# A helical minibinder against a histidine phosphatase family protein

The target was a histidine phosphatase family protein from Chitinophagaceae, possibly a single domain of it.

Target sequence: MKKIILIILSLFLMYKMQAQTTFILIRHAEKDTTMQGATMMNANPNLSKSGLQRAENLVTVLKDYKPDEIYSTNFIRTKSTVTPLAKKFSKEIVMYDYTKLNSFADSLLLKQHKTIVIAGHNNTTPALVNLLIKQNKFTTLEETVYNKIFIVTVKNQEADVKVITY

The site consisted mostly of loops. It included a methionine-rich stretch from Thr34 to Ala43, the aromatic Phe75 and Tyr98, and a polar region around Arg27, His28, Lys31, Arg77, His121 to Thr124, and Glu143.

Starting binder, 86 residues: ELNLEKMSVKELKDFRQNAKEYLQDIIAKDQKAARKSYKKLSKAAQASFAEWFKAVVEGDLEESRQDFVRYLKQVIKEISAELKKR

Predicted complex (target, then binder):
Amino acid sequence: MKKIILIILSLFLMYKMQAQTTFILIRHAEKDTTMQGATMMNANPNLSKSGLQRAENLVTVLKDYKPDEIYSTNFIRTKSTVTPLAKKFSKEIVMYDYTKLNSFADSLLLKQHKTIVIAGHNNTTPALVNLLIKQNKFTTLEETVYNKIFIVTVKNQEADVKVITY
Amino acid sequence: ELNLEKMSVKELKDFRQNAKEYLQDIIAKDQKAARKSYKKLSKAAQASFAEWFKAVVEGDLEESRQDFVRYLKQVIKEISAELKKR
Repeated sequence: MKKIILIILSLFLMYKMQAQTTFILIRHAEKDTTMQGATMMNANPNLSKSGLQRAENLVTVLKDYKPDEIYSTNFIRTKSTVTPLAKKFSKEIVMYDYTKLNSFADSLLLKQHKTIVIAGHNNTTPALVNLLIKQNKFTTLEETVYNKIFIVTVKNQEADVKVITY
Repeated sequence: ELNLEKMSVKELKDFRQNAKEYLQDIIAKDQKAARKSYKKLSKAAQASFAEWFKAVVEGDLEESRQDFVRYLKQVIKEISAELKKR
């Protein structure tokens, strides 16, 4: 009787720990648009002062997560948004192709027992969330919305998503 | 670099027409048309807009599209202002 109960508890604990991956998806922080009142001519701007502060705050907001992998698109603003987090956890920032989100999502869904941070853009970030949860739940973020974190937990092909403000 | 002051009247008129066509195609999100209208731009304009082309036309980044639409409208306005001086 006691040996059977321990086996059942062990199987239950193994089931609860099986194959969970946490995805933390963000849009880049505020970009610099106020340089000297001039029309923006740069397709790849830096973060603004408030954007740099938001990038630092991301470290505090995510203090209880231990990222195993950090991904970014190849723009200064997306890389800079996750640079403080990457430094804190001694992780390299891996580039991904934002024009191939379907194949990227497929590769992400193969990961097991990982916490993965992914920086993107106002339309590509919610699109990637939708691909990971296999639902059309989220739409393009408004141009001025920089303060949302999508936390997607995938376990046994079941996805949960929560959105926090930071 | 695009130097409008060094362009002839014909070059300025051609650039304005081609930039307007490109702008229309970008606003319409017509990737095939946008590739054609981009190629009608001068080599100098293509070089100047190359990173925008990657982000907006090839990449379909919505924020970059919105930024470039504002930028290209300003460029067209500056071409018109230069023509008025002539």

All structures were computed, and every statement about binding rests on a prediction rather than a measurement. Each round altered the best binder so far, called the template. Changed residues belong to the binder, and the partners they touch belong to the target.

Round 1. E62Y replaced a helix 4 glutamate that lay against the target's Asn123 and hydrogen-bonded to it through the backbone. The predicted effect was negative, and the template stood. Tyrosine kept both interactions and also reached Thr140, so the contacts did not explain the loss.

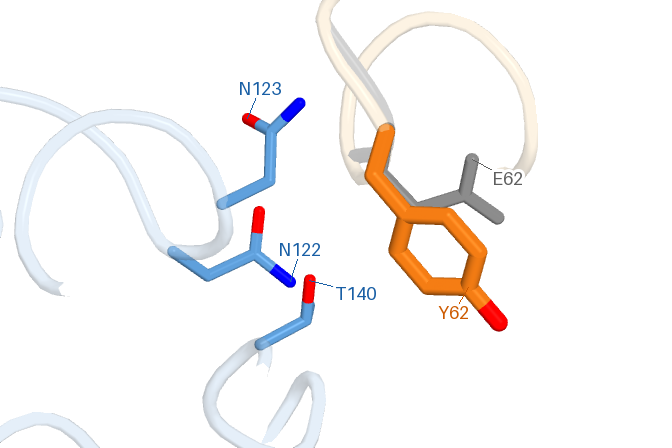
E62Y beside target Asn122, Asn123 and Thr140, with the old side chain gray, the new one orange and target residues blue. Here and below, any dashes link polar atoms that lie close in one sampled model; some don't hold up in repeat predictions, and the text doesn't count them.

Round 2. L61I, D67E and R70Q were made together. Leu61, in the loop before helix 4, rested on the target's Phe75, Tyr98 and His121. In helix 4, Asp67 formed a salt bridge with Lys31, and Arg70 with Glu143. The modelled interaction became much weaker, and the set was dropped. No reliable binding arrangement emerged. Removing the charge opposite Glu143 may have contributed.

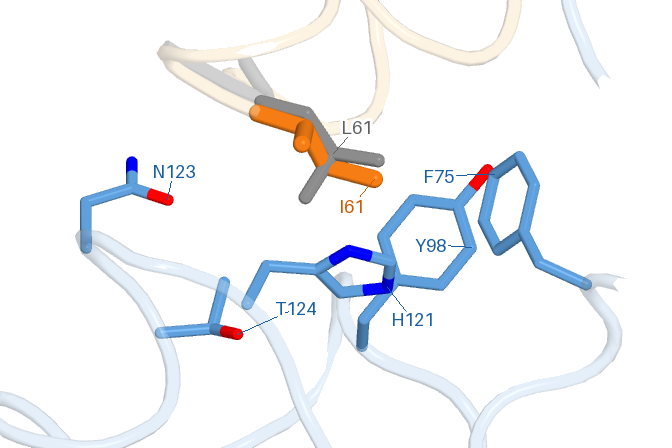
L61I with target Phe75, Tyr98 and His121.

Round 3. E51F and E58A replaced helix 3 glutamates that grazed the target's Ala43 and Thr99, respectively, while R70L replaced the partner of Glu143. This was predicted to be very harmful and was not kept. The binder could not be placed with confidence. Arg70 had the most substantial contact to lose, although its role was not isolated.

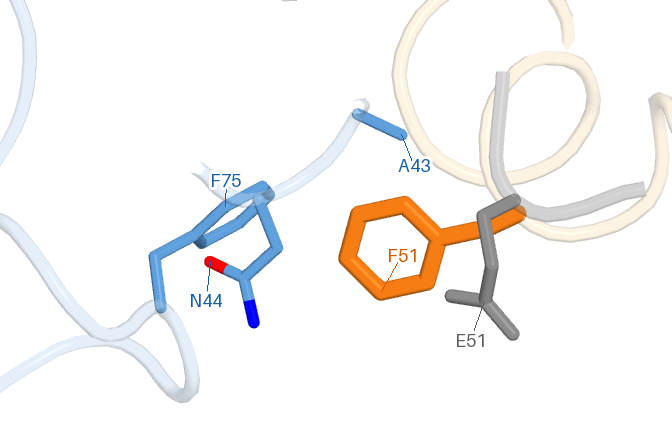
E51F with target Ala43, Asn44 and Phe75.

Round 4. E58K reversed a charge near the target's Thr99, L61K altered the leucine on Phe75, Tyr98 and His121, and Y71H altered a helix 4 tyrosine on Thr39 and Met41. The combination was expected to hurt badly, so the template remained. The model gave no dependable complex. A charged lysine among aromatic rings was one plausible cause.

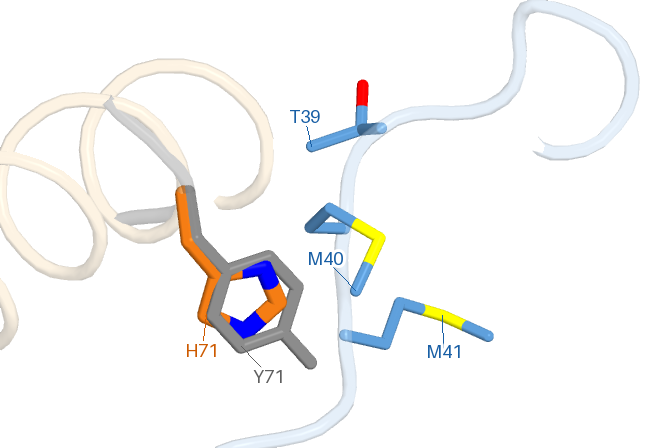
Y71H laid onto the template's pose, with target Thr39, Met40 and Met41.

Round 5. S48E and A55Y in helix 3 accompanied Q74R in helix 4. Ala55 touched the target's Phe75, whereas Ser48 and Gln74 had no lasting partners. The modelled interaction grew stronger, and this variant became the template. Tyr55 covered Ala43 as well as Phe75, and Glu48 brushed Met40. Arg74 lay along Met35 and Ala38 and hydrogen-bonded to the backbone of the latter. Longer side chains probably filled out the edges of the interface, though none could be credited alone.

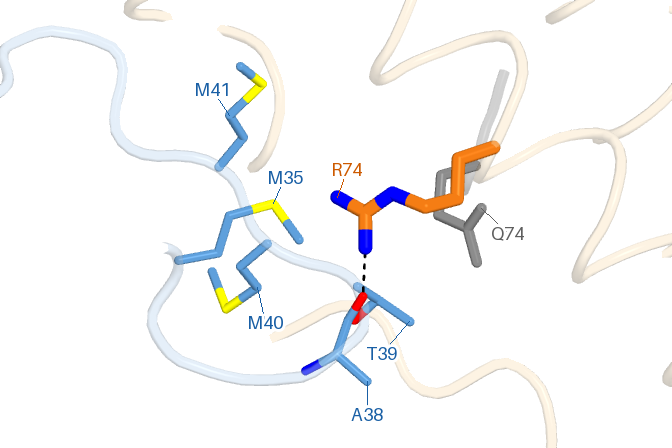
Q74R with target Met35, Ala38, Thr39, Met40 and Met41.

Round 6. D67E lengthened an aspartate that paired with the target's Lys31, touched Met41 and sat near the like charge of Glu143. The change was predicted to be harmless but brought no clear gain, and Asp67 stayed. Glutamate reproduced these relationships, suggesting that either acid could reach the lysine.

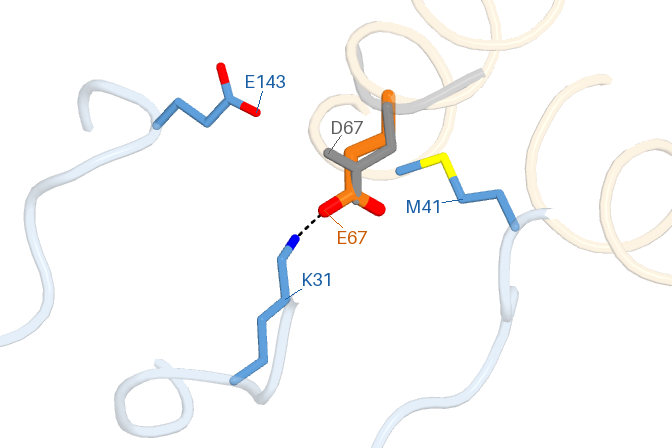
D67E with target Lys31, Met41 and Glu143.

Round 7. E63R reversed a charge early in helix 4. Glu63 formed salt bridges with the target's Arg27, Lys31 and Arg77, and hydrogen-bonded to His28 and, through its backbone, to Asn122. The predicted effect was strongly negative, and the glutamate was retained. No convincing complex was found. This basic pocket probably serves to bind phosphate, and would be expected to repel an arginine.

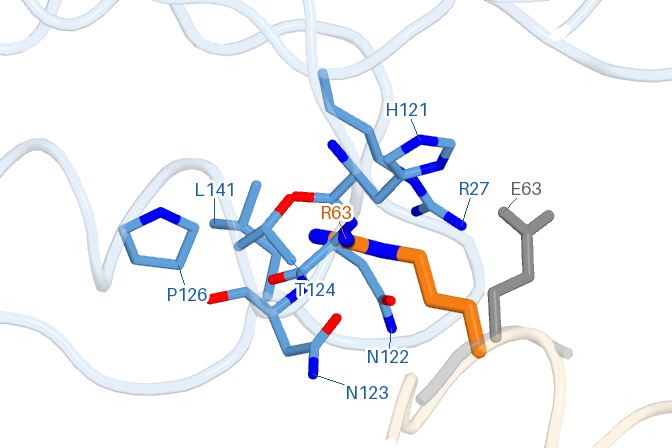
E63R laid onto the template's pose, with target Arg27, His121, Asn122 and Asn123.

Round 8. G59A added a methyl group at the end of helix 3, where glycine only skimmed the target's Tyr98 and Thr99. It was expected to hurt and was set aside. Alanine pressed against Tyr98, but the backbones of binder residues Asp60 and Glu63 lost their hydrogen bonds to Asn123 and Asn122. The extra bulk, or reduced backbone freedom, may have displaced the adjoining loop.

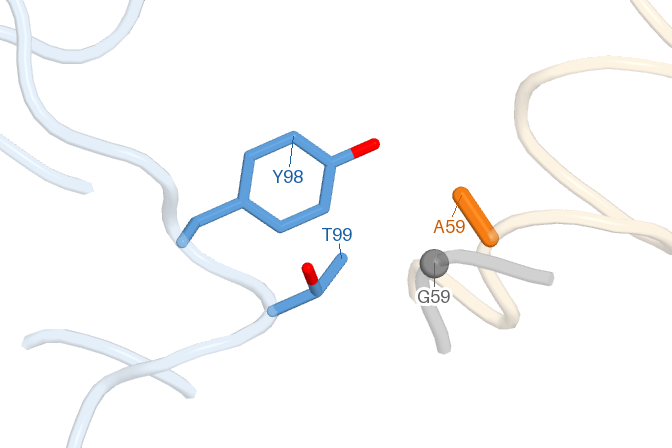
G59A with target Tyr98 and Thr99.

Round 9. L61A shortened the leucine on the target's Phe75, Tyr98 and His121. R70L removed the partner of Glu143, and E78M replaced a helix 4 glutamate lying against Thr39. The modelled interaction weakened sharply, leaving the template as it was. The binder's position became uncertain, perhaps because hydrophobic packing and a salt bridge were surrendered together.

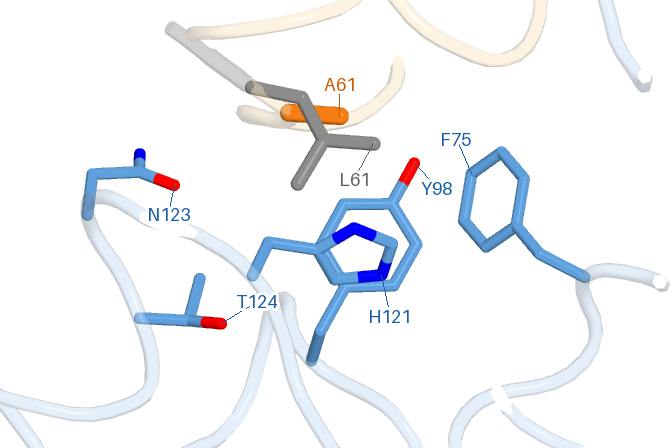
L61A with target Phe75, Tyr98 and His121.

Round 10. E63N and D67M neutralized the acids facing the target's basic pocket and Lys31, respectively, while R70K exchanged the base opposite Glu143. The set was predicted to be highly harmful and was discarded. It yielded no trustworthy placement. Asparagine can form hydrogen bonds but cannot balance positive charge, so the loss of the acids was a likely cause.

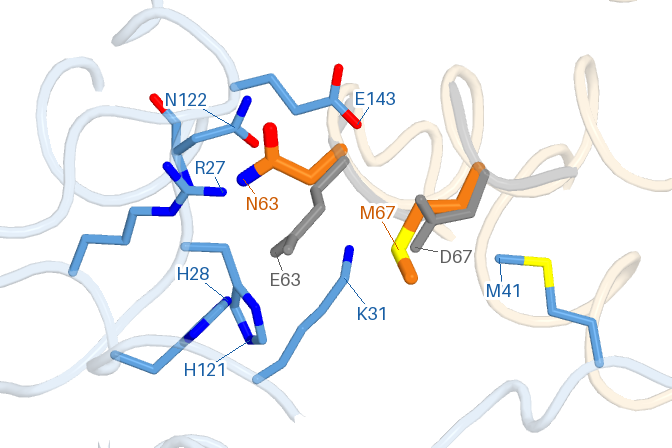
E63N and D67M laid onto the template's pose, with target Arg27, His28, Lys31 and Met41.

Round 11. L61Y enlarged the residue on the target's Phe75, Tyr98 and His121, E63H replaced the acid in the basic pocket, and R74L replaced the arginine along Met35 and Ala38. The predicted effect was severely negative, and the template was unchanged. No binding mode was well defined. This again fitted a need for negative charge at position 63, although the other changes could have contributed.

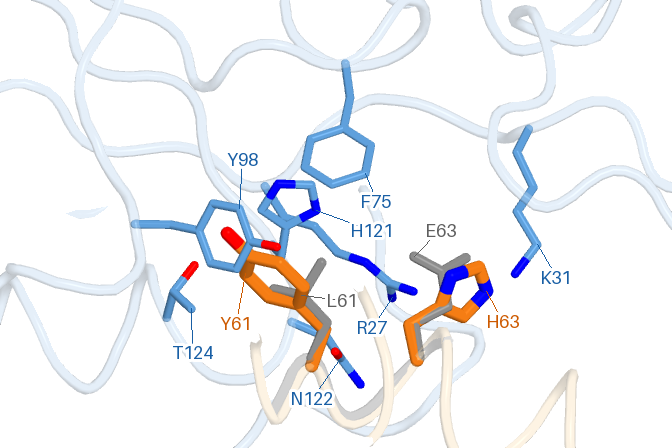
E63H and L61Y laid onto the template's pose, with target Arg27, Lys31, Phe75, Tyr98 and His121.

Round 12. E63D shortened the acid that engaged the target's Arg27, His28, Lys31 and Arg77. It was predicted to be helpful and entered the template. Aspartate kept the links to His28, Arg77 and Asn122 and gained packing and a hydrogen bond with His121, although the salt bridges to Arg27 and Lys31 were absent from this model. The binder's Ser64 now hydrogen-bonded to Arg77. The shorter acid may have let helix 4 settle more snugly.

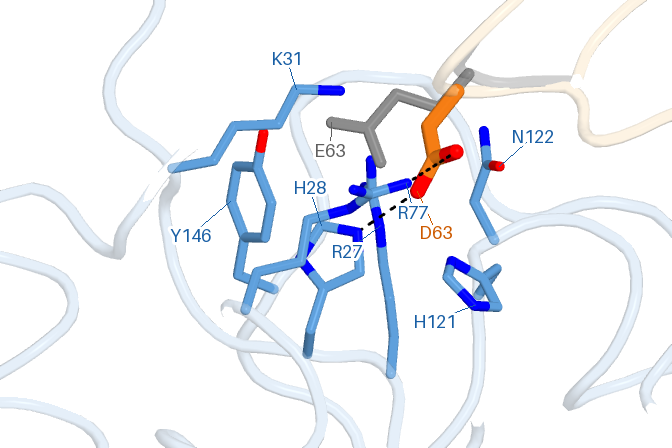
E63D with target Arg27, His28, Lys31, Arg77 and His121.

Round 13. L4A trimmed a leucine near the N-terminus that touched the target's Thr39. L61M altered the residue on Phe75, Tyr98 and His121, and R74F altered the one on Met35. Together they were expected to hurt considerably, and none was adopted. Met61 and Phe74 kept those partners, but Ala4 lost touch, and the backbone of the binder's Glu62 no longer bonded to Asn123. These scattered losses did not single out a cause.

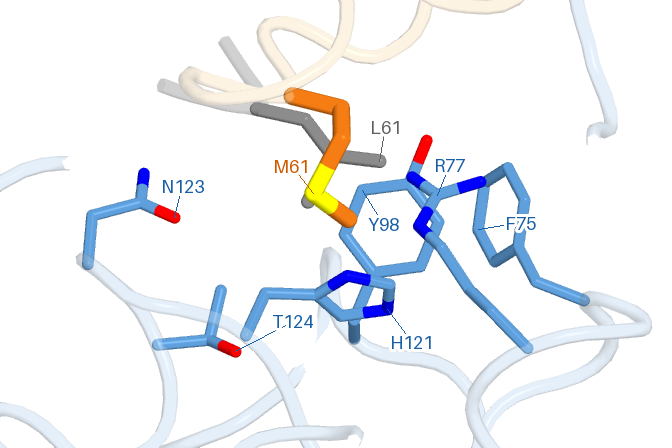
L61M with target Phe75, Tyr98 and His121.

Round 14. E48F, W52F and L61I came together. Glu48 lay at the fringe of the target's Thr39 and Met40. Trp52, in helix 3, covered Met41, Asn42 and Ala43 and hydrogen-bonded to the Met41 backbone, while Leu61 sat on Phe75, Tyr98 and His121. The predicted effect was positive, giving a new template. Phe48 spread over Gly37, Ala38, Met40 and Met41, and the binder's Phe49 joined it on Met41. Phe52 kept the packing without the hydrogen bond, and Ile61 held Tyr98 and His121 but left Phe75. Aromatic cover of the methionine-rich loop was a plausible, though unisolated, source of the gain. Since L61I and D67E had now each been tolerated, R70Q became the main suspect in round 2.

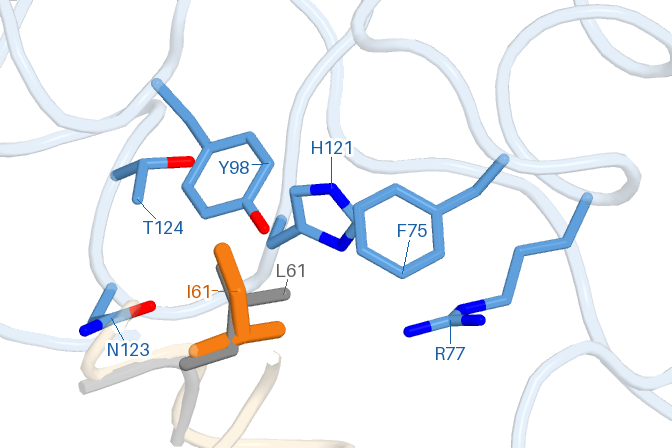
L61I with target Phe75, Tyr98 and His121.

Round 15. D67R and R70F replaced the partners of the target's Lys31 and Glu143. Y71F removed the hydroxyl from a tyrosine that hydrogen-bonded to the Thr34 backbone and touched Met35, Gln36 and Met41. The modelled interaction became far weaker, and the template was kept. Arg67 turned to the backbone of Thr39 and Asn42, Phe70 met Met40, and Phe71 lay on Met40 and Met41. These contacts apparently could not replace the lost salt bridges and hydrogen bond.

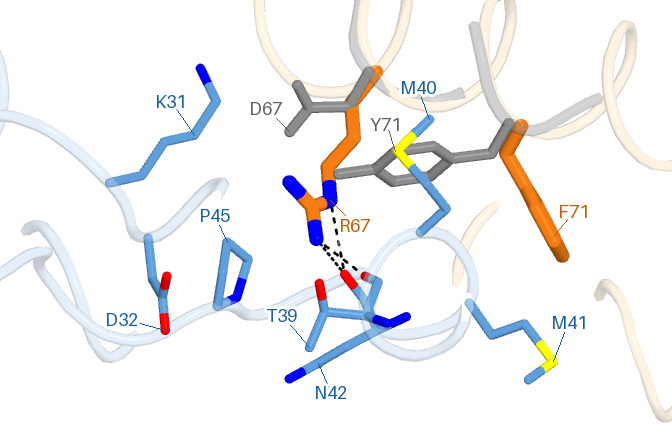
D67R and Y71F with target Lys31, Thr39, Met40, Met41 and Asn42.

Round 16. F52L replaced the ring lying across the target's Met41, Asn42 and Ala43. It was predicted to be very harmful, and phenylalanine stayed. Leucine kept Met41 and Ala43 but missed Asn42, and hydrogen bonds from the binder's Leu2 to Ala38 and Gln66 to Asn122 disappeared. A broad, flat ring, whether tryptophan or phenylalanine, seemed to support this loop better.

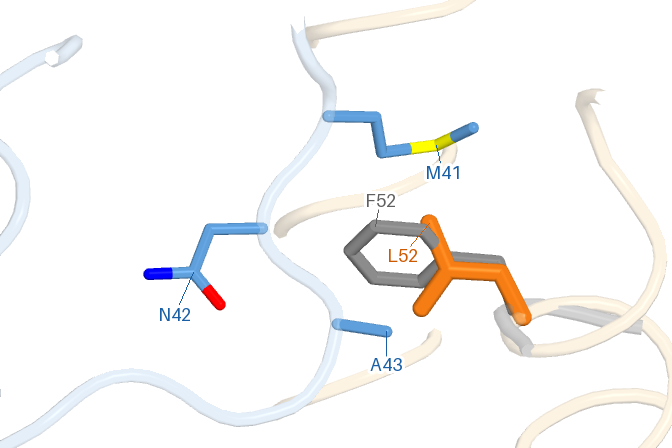
F52L with target Met41, Asn42 and Ala43.

The best design overall came from round 14 and carried S48F, W52F, A55Y, L61I, E63D and Q74R relative to the start. Its interface was confidently modelled, with Asp63 also reaching the target's Arg27 and Lys31, and its predicted binding was much stronger than that of the starting binder.

Final binder: ELNLEKMSVKELKDFRQNAKEYLQDIIAKDQKAARKSYKKLSKAAQAFFAEFFKYVVEGDIEDSRQDFVRYLKRVIKEISAELKKR

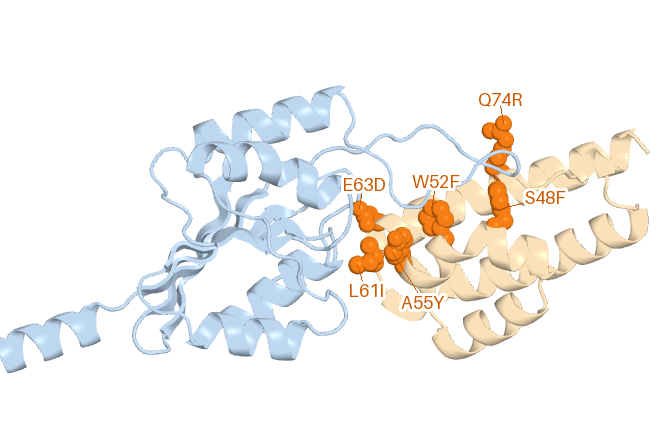
The final complex, with the target pale blue, the binder pale orange and side chains that differ from the start as orange spheres.

The predictions favored an acid at binder position 63, preferably aspartate, in the target's pocket of Arg27, His28, Lys31 and Arg77. Beside it they favored either acid at 67 for Lys31 and arginine at 70 for Glu143, although Arg70 was never changed alone. The target's loop from Met35 to Ala43 was best covered by aromatic residues at 48, 52 and 71, with arginine at 74 alongside and tyrosine at 55 extending to Phe75. Leucine or isoleucine at 61 suited Tyr98 and His121. The predictions argued against a positive charge at 63, and probably a neutral residue there, as well as leucine at 52, alanine in place of Gly59 and tyrosine at 62.